Biochemist: What is the target, and where does the binder sit?

Structural biologist: It is a head decoration protein from Negativicutes, or possibly one domain of it. A helical minibinder of 76 residues lies against a site made mostly of loops. Every structure and binding change here is computed, not measured.

Biochemist: Here is the target: MAELITTTTGVHYDDLIGGTNVSVVTANVAVSGATLARGALLTVTDGTAAASAKGAAANAILAASVVAEDTVATVYVKGQFNRESVIVAEGDDINSHEAELRNVGIYLTSLKG

And the starting binder: SAELSRLARNAARLIRMPDEEFLAQAGSFRHELKNVRSPGIRRNLRRFFEEQAFRVRGKSEEVREAYRRFIEELAR

Folding the sequences together gives this model.
């Protein structure tokens, strides 16, 4: 229920969800001391998410914003997401992550406009 | 982006402040939001404020109104 509602809402509000040909899958992971917006590219290591540093391997996308006091984040681990809407580190390029994201079931699409 | 991250962190800090301190800084912060030129950053910040709105639900009417004005400013 929440997954379906989140997918529909995300597409309508921020253009992050890129399509429904691949089902969106979420997971709850740990976070600590982070303030991040929905759509942030993430590296989850041993169950803990952090914003992906420039050039670092990435494997998830933040589903809902978090602030420093939060200890749990909901993240997308599979699905289709518009490359223009994924937030990356300063100087990074989302397209450089495309192959590694595809390997974990995250597929980049483009906004139709 | 560094601008988005900085503004989101500043927003989160304001949300944690007591009402009096929040209100003292709200006008200045709204002015800063007005000066954000990137449509993408404006949309991401607006979504951020919408998602975090529950954190001001128990605050004074003045704080809730100022918070709403942040969202309105970013929708322009």
């Amino acid at each position: 229920m929440a997954e379906l509602i989140t997918t529909t809402t995300g597409v309508h509000y921020d253009d992050l969800i890129g399509g429904t040909n691949v089902s969106v899958v979420t997971a709850n992971v740990a976070v600590s001391g982070a303030t991040l917006a929905r759509g942030a590219l993430l590296t989850v290591t041993d169950g803990t998410a952090a914003a992906s540093a420039k050039g670092a391997a990435a494997n998830a996308i933040l589903a809902a914003s978090v602030v420093a006091e939060d200890t749990v984040a909901t993240v997308y681990v599979k699905g289709q997401f518009n490359r223009e809407s994924v937030i990356v580190a300063e100087g990074d390029d989302i397209n450089s992550h495309e192959a590694e994201l595809r390997n974990v079931g995250i597929y980049l699409t483009s906004l139709k406009g | 982006s560094a601008e988005l991250s900085r503004l989101a962190r500043n927003a989160a800090r304001l949300i944690r402040m007591p009402d009096e301190e929040f209100l003292a800084q709200a006008g200045s912060f709204r002015h800063e939001l007005k000066n954000v030129r990137s449509p993408g950053i404006r949309r991401n910040l607006r979504r951020f404020f919408e998602e975090q709105a529950f954190r001001v639900r128990g605050k004074s009417e003045e704080v809730r109104e100022a918070y709403r004005r942040f969202i309105e400013e970013l929708a322009r």

What holds them together?

Structural biologist: Binder helix 1 rests L4, R9 and A12 on target I87, T35 and V67, respectively. In helix 3, F48, E51 and Q52 gather around target S65, while R47 and R55 form salt bridges with target D14 and D70. Each mutant is compared with the template, the best design so far.

Biochemist: Binder N44, in helix 3, only grazes target I87. Is N44H worth synthesizing for tighter binding?

Structural biologist: Likely yes; predicted binding improves. H44 packs on I87 and hydrogen bonds to the backbone of target R38, so a ring that also carries polar atoms seems to suit this spot. The pose shifts, bringing binder S1, L4 and S5 against target E84, S85 and I87, while R9 and A12 lose their contacts. N44H joins the template.

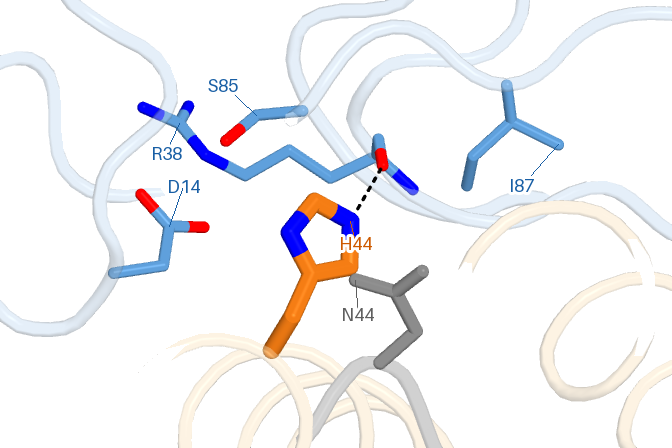
N44H near target D14, R38, S85 and I87, with the old side chain gray, the new one orange and target residues blue. Throughout, dashed lines are the polar contacts of just the one model drawn; the discussion ignores those that don't recur across predictions.

Biochemist: Binder S5 now touches target I87 and hydrogen bonds to the V88 backbone, while R46 brushes target Y13. What is your estimate for S5A/R46Y?

Structural biologist: It likely impairs binding severely, and no reliable pose emerges. Losing the serine hydroxyl could matter, but the two mutations cannot be separated.

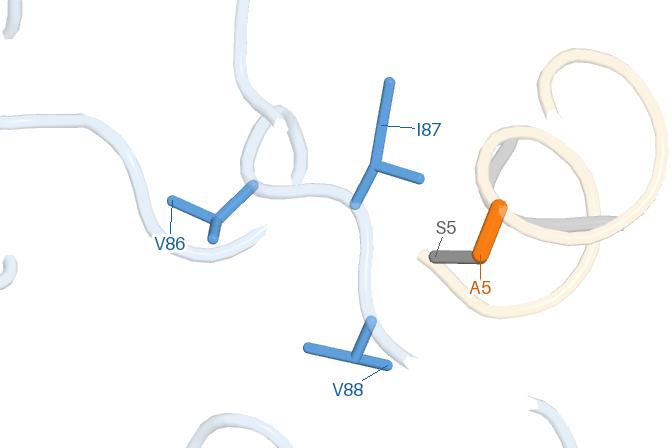
S5A overlaid on the template's pose, near target V86, I87 and V88.

Biochemist: Take that same serine alone. True or false: S5W and the template bind about equally?

Structural biologist: False; the mutant is predicted to bind worse. Tryptophan packs on target L36, A37, A40 and I87, but the V88 hydrogen bond goes. The binder shifts, and its S1, L4 and A8 lose contacts. The bulky ring probably displaces more than it adds.

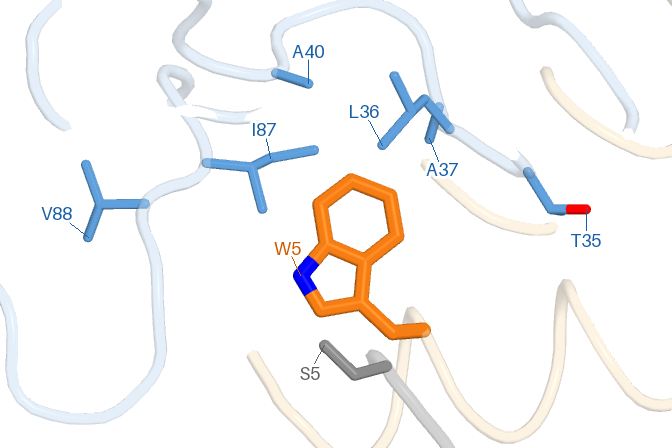
S5W near target T35, L36, A37, A40, I87 and V88, with the old binder overlaid on the new pose.

Biochemist: Binder L4 lies against target S85 and I87. Should I worry that L4N wrecks binding?

Structural biologist: Yes, predicted binding falls sharply, with no dependable pose. A polar amide is presumably a poor substitute for leucine against the greasy I87.

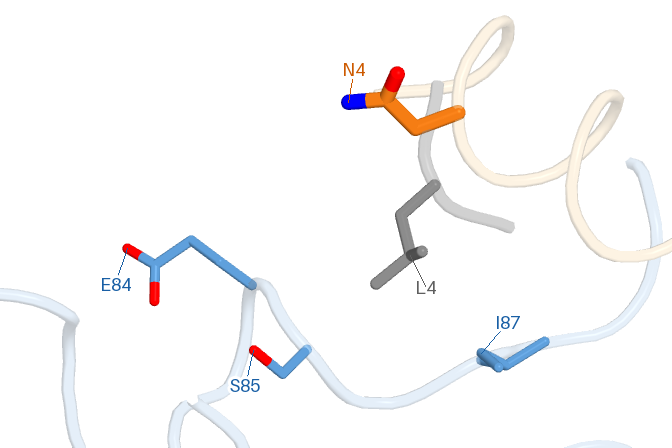
L4N overlaid on the template's pose, near target E84, S85 and I87.

Biochemist: Binder Q52 hydrogen bonds to target S65 and packs on V67. How would you classify binding with Q52H?

Structural biologist: Greatly decreased in the prediction, and the binder's placement becomes uncertain. Histidine can hydrogen bond too, but its shorter, stiffer side chain may not reach as glutamine does.

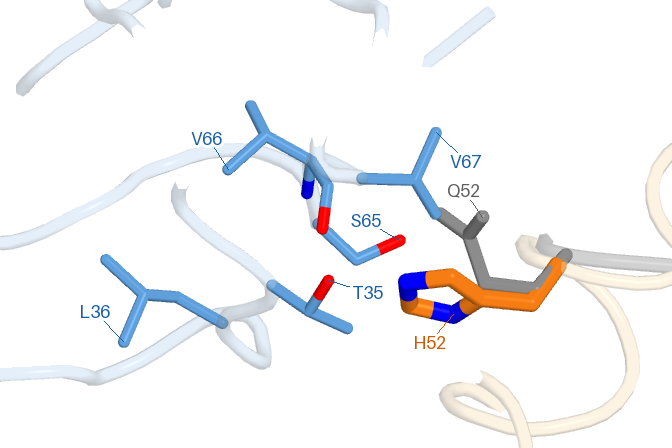
Q52H overlaid on the template's pose, near target T35, L36, S65, V66 and V67.

Biochemist: Binder R55 currently leans on target V67 and forms a salt bridge with E69. How does R55W stack up?

Structural biologist: Far behind on predicted binding, without a trustworthy pose. A rigid, uncharged ring probably fits this acidic loop less well than a flexible cation.

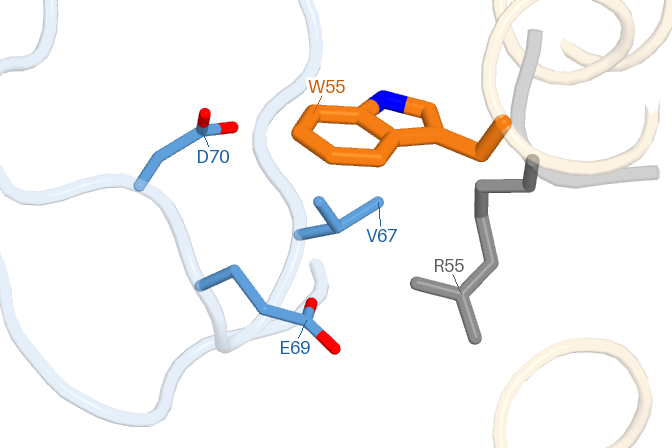
R55W overlaid on the template's pose, near target V67, E69 and D70.

Biochemist: Binder A8, in helix 1, touches target I87. Is A8L worth making?

Structural biologist: Likely yes, as modelled binding improves. Leucine packs on target L36 and A37, plausibly covering nonpolar surface beyond alanine's reach. The pose moves again: binder A2, A12 and R16 engage target E90, V67 and E69, while S1, L4 and S5 give up the contacts gained earlier. A8L is carried forward.

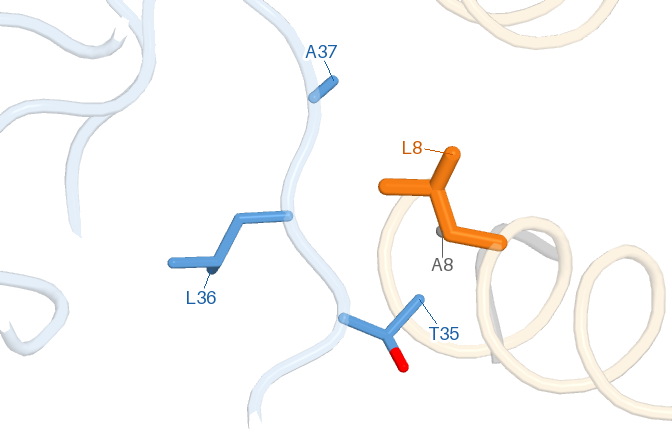
A8L near target T35, L36 and A37, with the old binder overlaid on the new pose.

Biochemist: Binder A2 hydrogen bonds through its backbone to target E90. Does A2V improve, impair or maintain binding?

Structural biologist: It likely impairs it badly, leaving no convincing pose. Valine keeps the same backbone, so the contact does not explain this. Its branched side chain may unsettle the start of the helix.

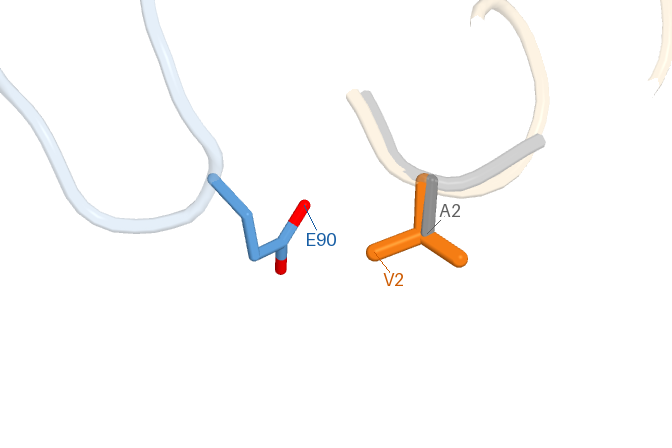
A2V beside target E90.

Biochemist: Binder A12 rests on target V67. I claim A12L binds about as well as the template. True?

Structural biologist: False; it is predicted to bind far worse and finds no settled pose. Where a methyl group already touches the target, there may be no room for leucine.

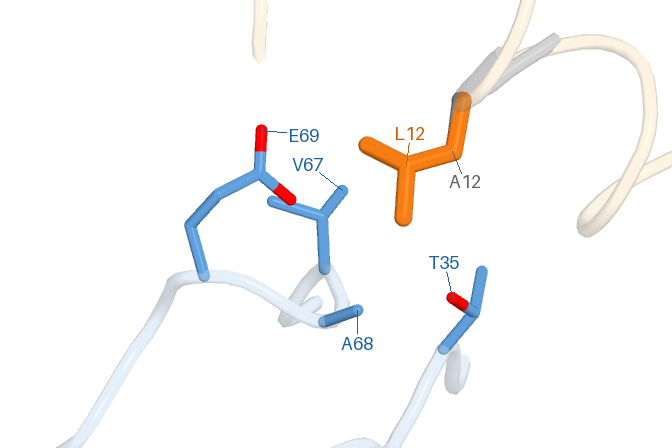
A12L overlaid on the template's pose, near target T35, V67, A68 and E69.

Biochemist: Binder R47 pairs with target D14 and packs on R38, despite their like charges. Is R47H cause for worry?

Structural biologist: Yes, binding is expected to worsen greatly, and the pose is unreliable. Histidine is shorter and mostly neutral, so it probably cannot serve both partners.

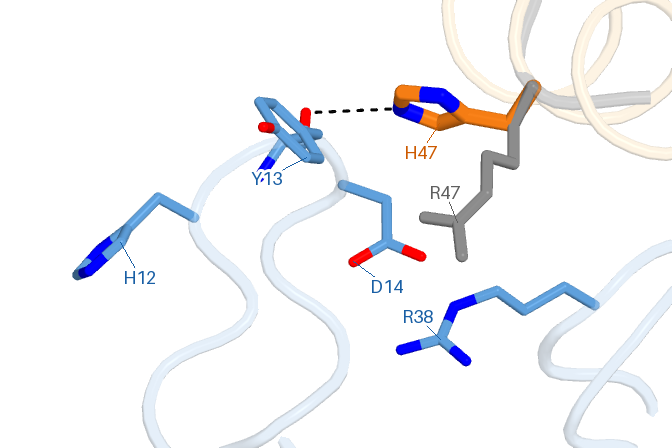
R47H near target H12, Y13, D14 and R38.

Biochemist: And R47K, facing that same D14 and R38: increased, decreased or unchanged?

Structural biologist: Predicted binding is again greatly decreased. Lysine makes no lasting contact with the target, so charge alone seems insufficient. Both mutants suggest a need for arginine's reach and flat guanidinium group, which can stack against another arginine.

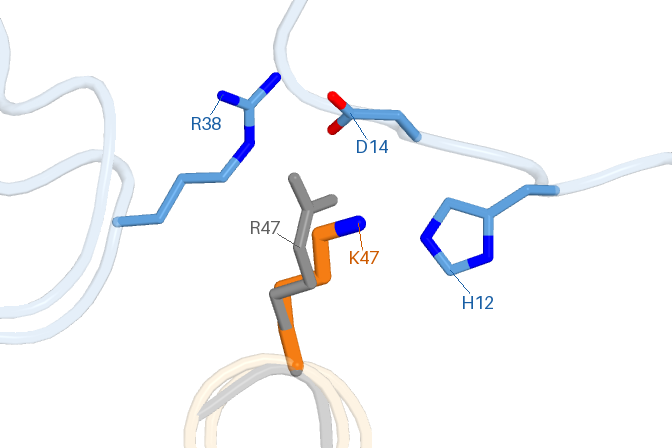
R47K near target H12, D14 and R38.

Biochemist: Binder R16 packs against target E69 and forms a salt bridge with it. Where does R16Y stand?

Structural biologist: Behind the template in the prediction. Tyrosine packs on target V67 and E69, but that apparently does not make up for the lost charge pairing.

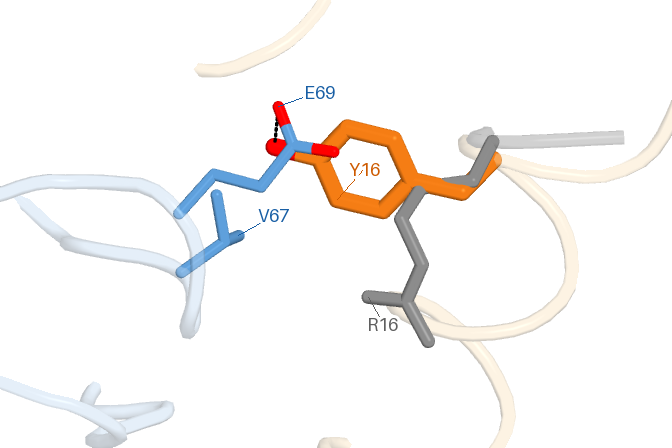
R16Y near target V67 and E69.

Biochemist: Binder G40, in helix 3, has no consistent target contact. Would G40K be worth synthesizing?

Structural biologist: Likely yes; computed binding improves. Lysine hydrogen bonds to the backbone of target E84 and V86, probably because its long chain delivers an amino group to exposed carbonyls. The gain comes even though binder R16 stops packing on target E69 and R43 loses a salt bridge with target D15. G40K enters the template.

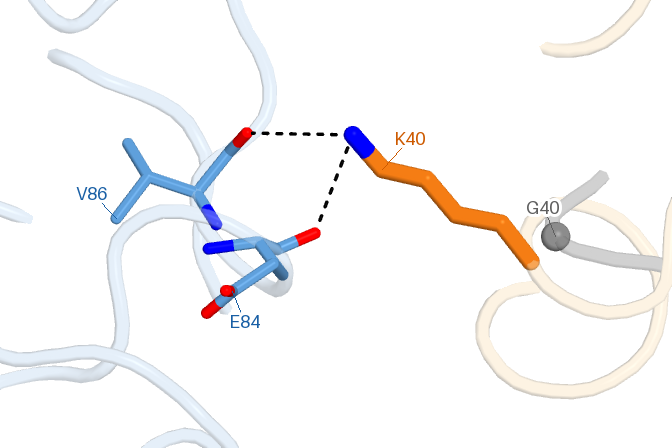
G40K beside target E84 and V86.

Biochemist: Binder F48 packs on target S65 and V67. What do you estimate for F48A?

Structural biologist: It likely impairs binding heavily, and no clear pose remains. Removing the ring probably leaves a gap in the middle of the interface.

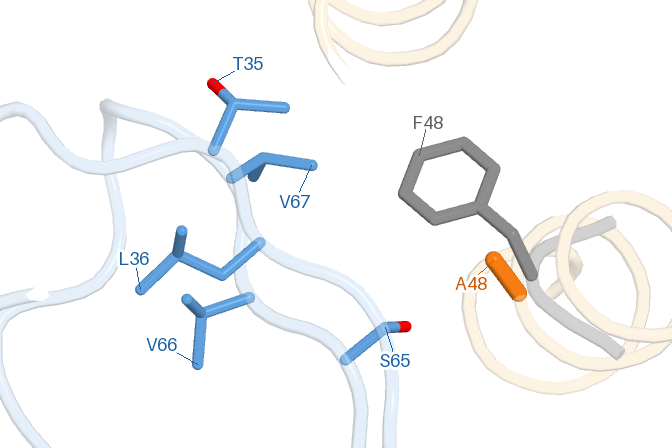
F48A near target T35, L36, S65, V66 and V67.

Biochemist: Neither binder S5 nor the loop residue K59 holds a target contact at this stage. True or false: S5A/K59R binds about like the template?

Structural biologist: False; predicted binding is far worse. Neither new residue engages the target, and binder R16 and R47 even gain packing on target E69 and D14, so the contacts offer no explanation. S5A appears in both poor double mutants, but never alone, so its role stays open.

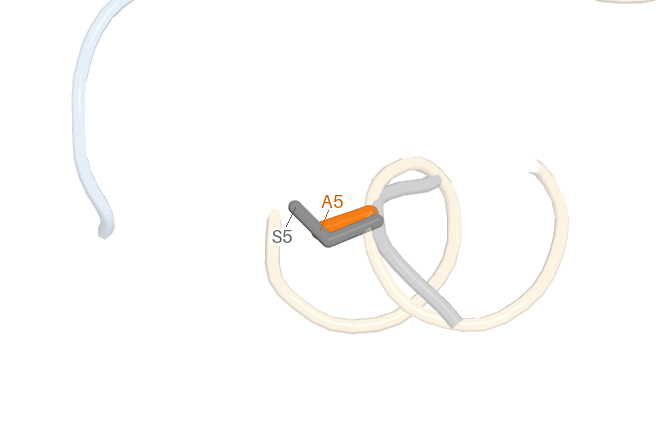
S5A, with no target residue close enough to draw.

Biochemist: Binder H31, in helix 2, makes no regular contact with the target. Should H31E worry me?

Structural biologist: No, it seems to leave predicted binding alone. Glutamate also stays clear of the target. Binder R16 regains packing on target E69, while R47 and R55 lose salt bridges to target D14 and E69, so those bridges alone may not explain why the two arginines matter. The template stays as it is.

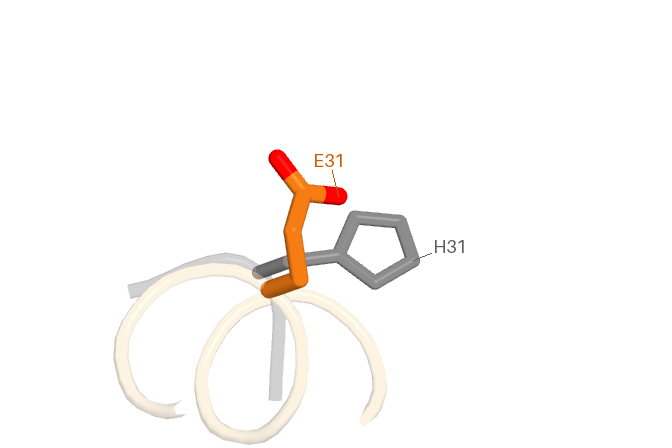
H31E, with no target residue in drawing range.

Biochemist: Binder K34, also in helix 2, likewise lacks a stable contact. How do you classify K34R?

Structural biologist: Essentially unchanged in the model. Binder R16 again packs on target E69, but the new arginine engages nothing on the target, as might be expected away from the interface. It is not kept.

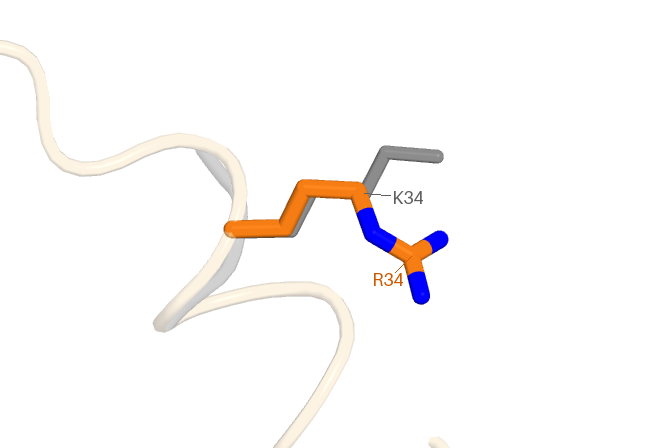
K34R, with no target residue near enough to show.

Biochemist: In helix 1, binder R9 just skims target T35, and A11 has no persistent contact. How does R9K/A11G compare?

Structural biologist: It comes out ahead on predicted binding, and both mutations are kept. K9 packs on T35, while G11 remains out of contact. The slimmer lysine may settle more easily there, but neither mutation can be credited separately.

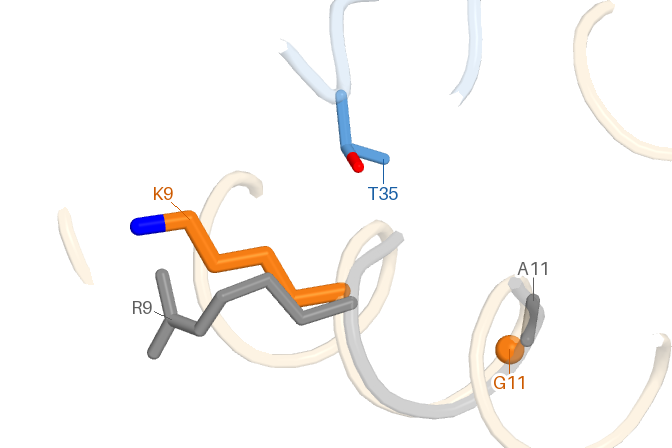
R9K/A11G, with target T35 drawn.

Biochemist: Which design is best overall?

Structural biologist: The one carrying A8L/R9K/A11G/G40K/N44H, predicted to bind far better than the start, with a confidently modelled interface.

Its sequence is: SAELSRLLKNGARLIRMPDEEFLAQAGSFRHELKNVRSPKIRRHLRRFFEEQAFRVRGKSEEVREAYRRFIEELAR

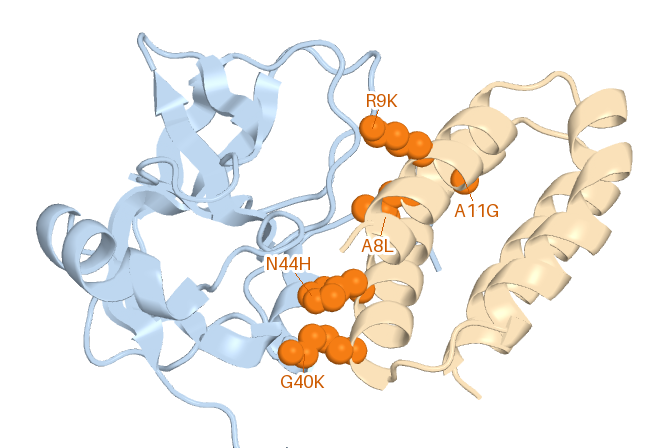
The final complex, with the target pale blue, the binder pale orange and side chains that differ from the start as orange spheres.

Biochemist: So what does this target want from a binder?

Structural biologist: The predictions favor nonpolar packing bordered by long polar side chains. In the binder, that means leucines at 4 and 8 against target I87 and L36/A37, phenylalanine at 48 against target T35, S65 and V67, and small alanines at 2 and 12. Q52, alongside E51, hydrogen bonds to target S65. Histidine suits position 44 near target I87, and lysine at 40 reaches the target E84 backbone. Arginines at 16, 47 and 55 meet the target's acidic E69, D14 and D70. K9 and G11 are supported only as a pair.

The predictions disfavor extra bulk at binder positions 2, 5 and 12, a polar amide at 4, histidine at 52, stripping the ring from 48, and aromatic replacements for those arginines. At 47, even lysine is expected to fall well short.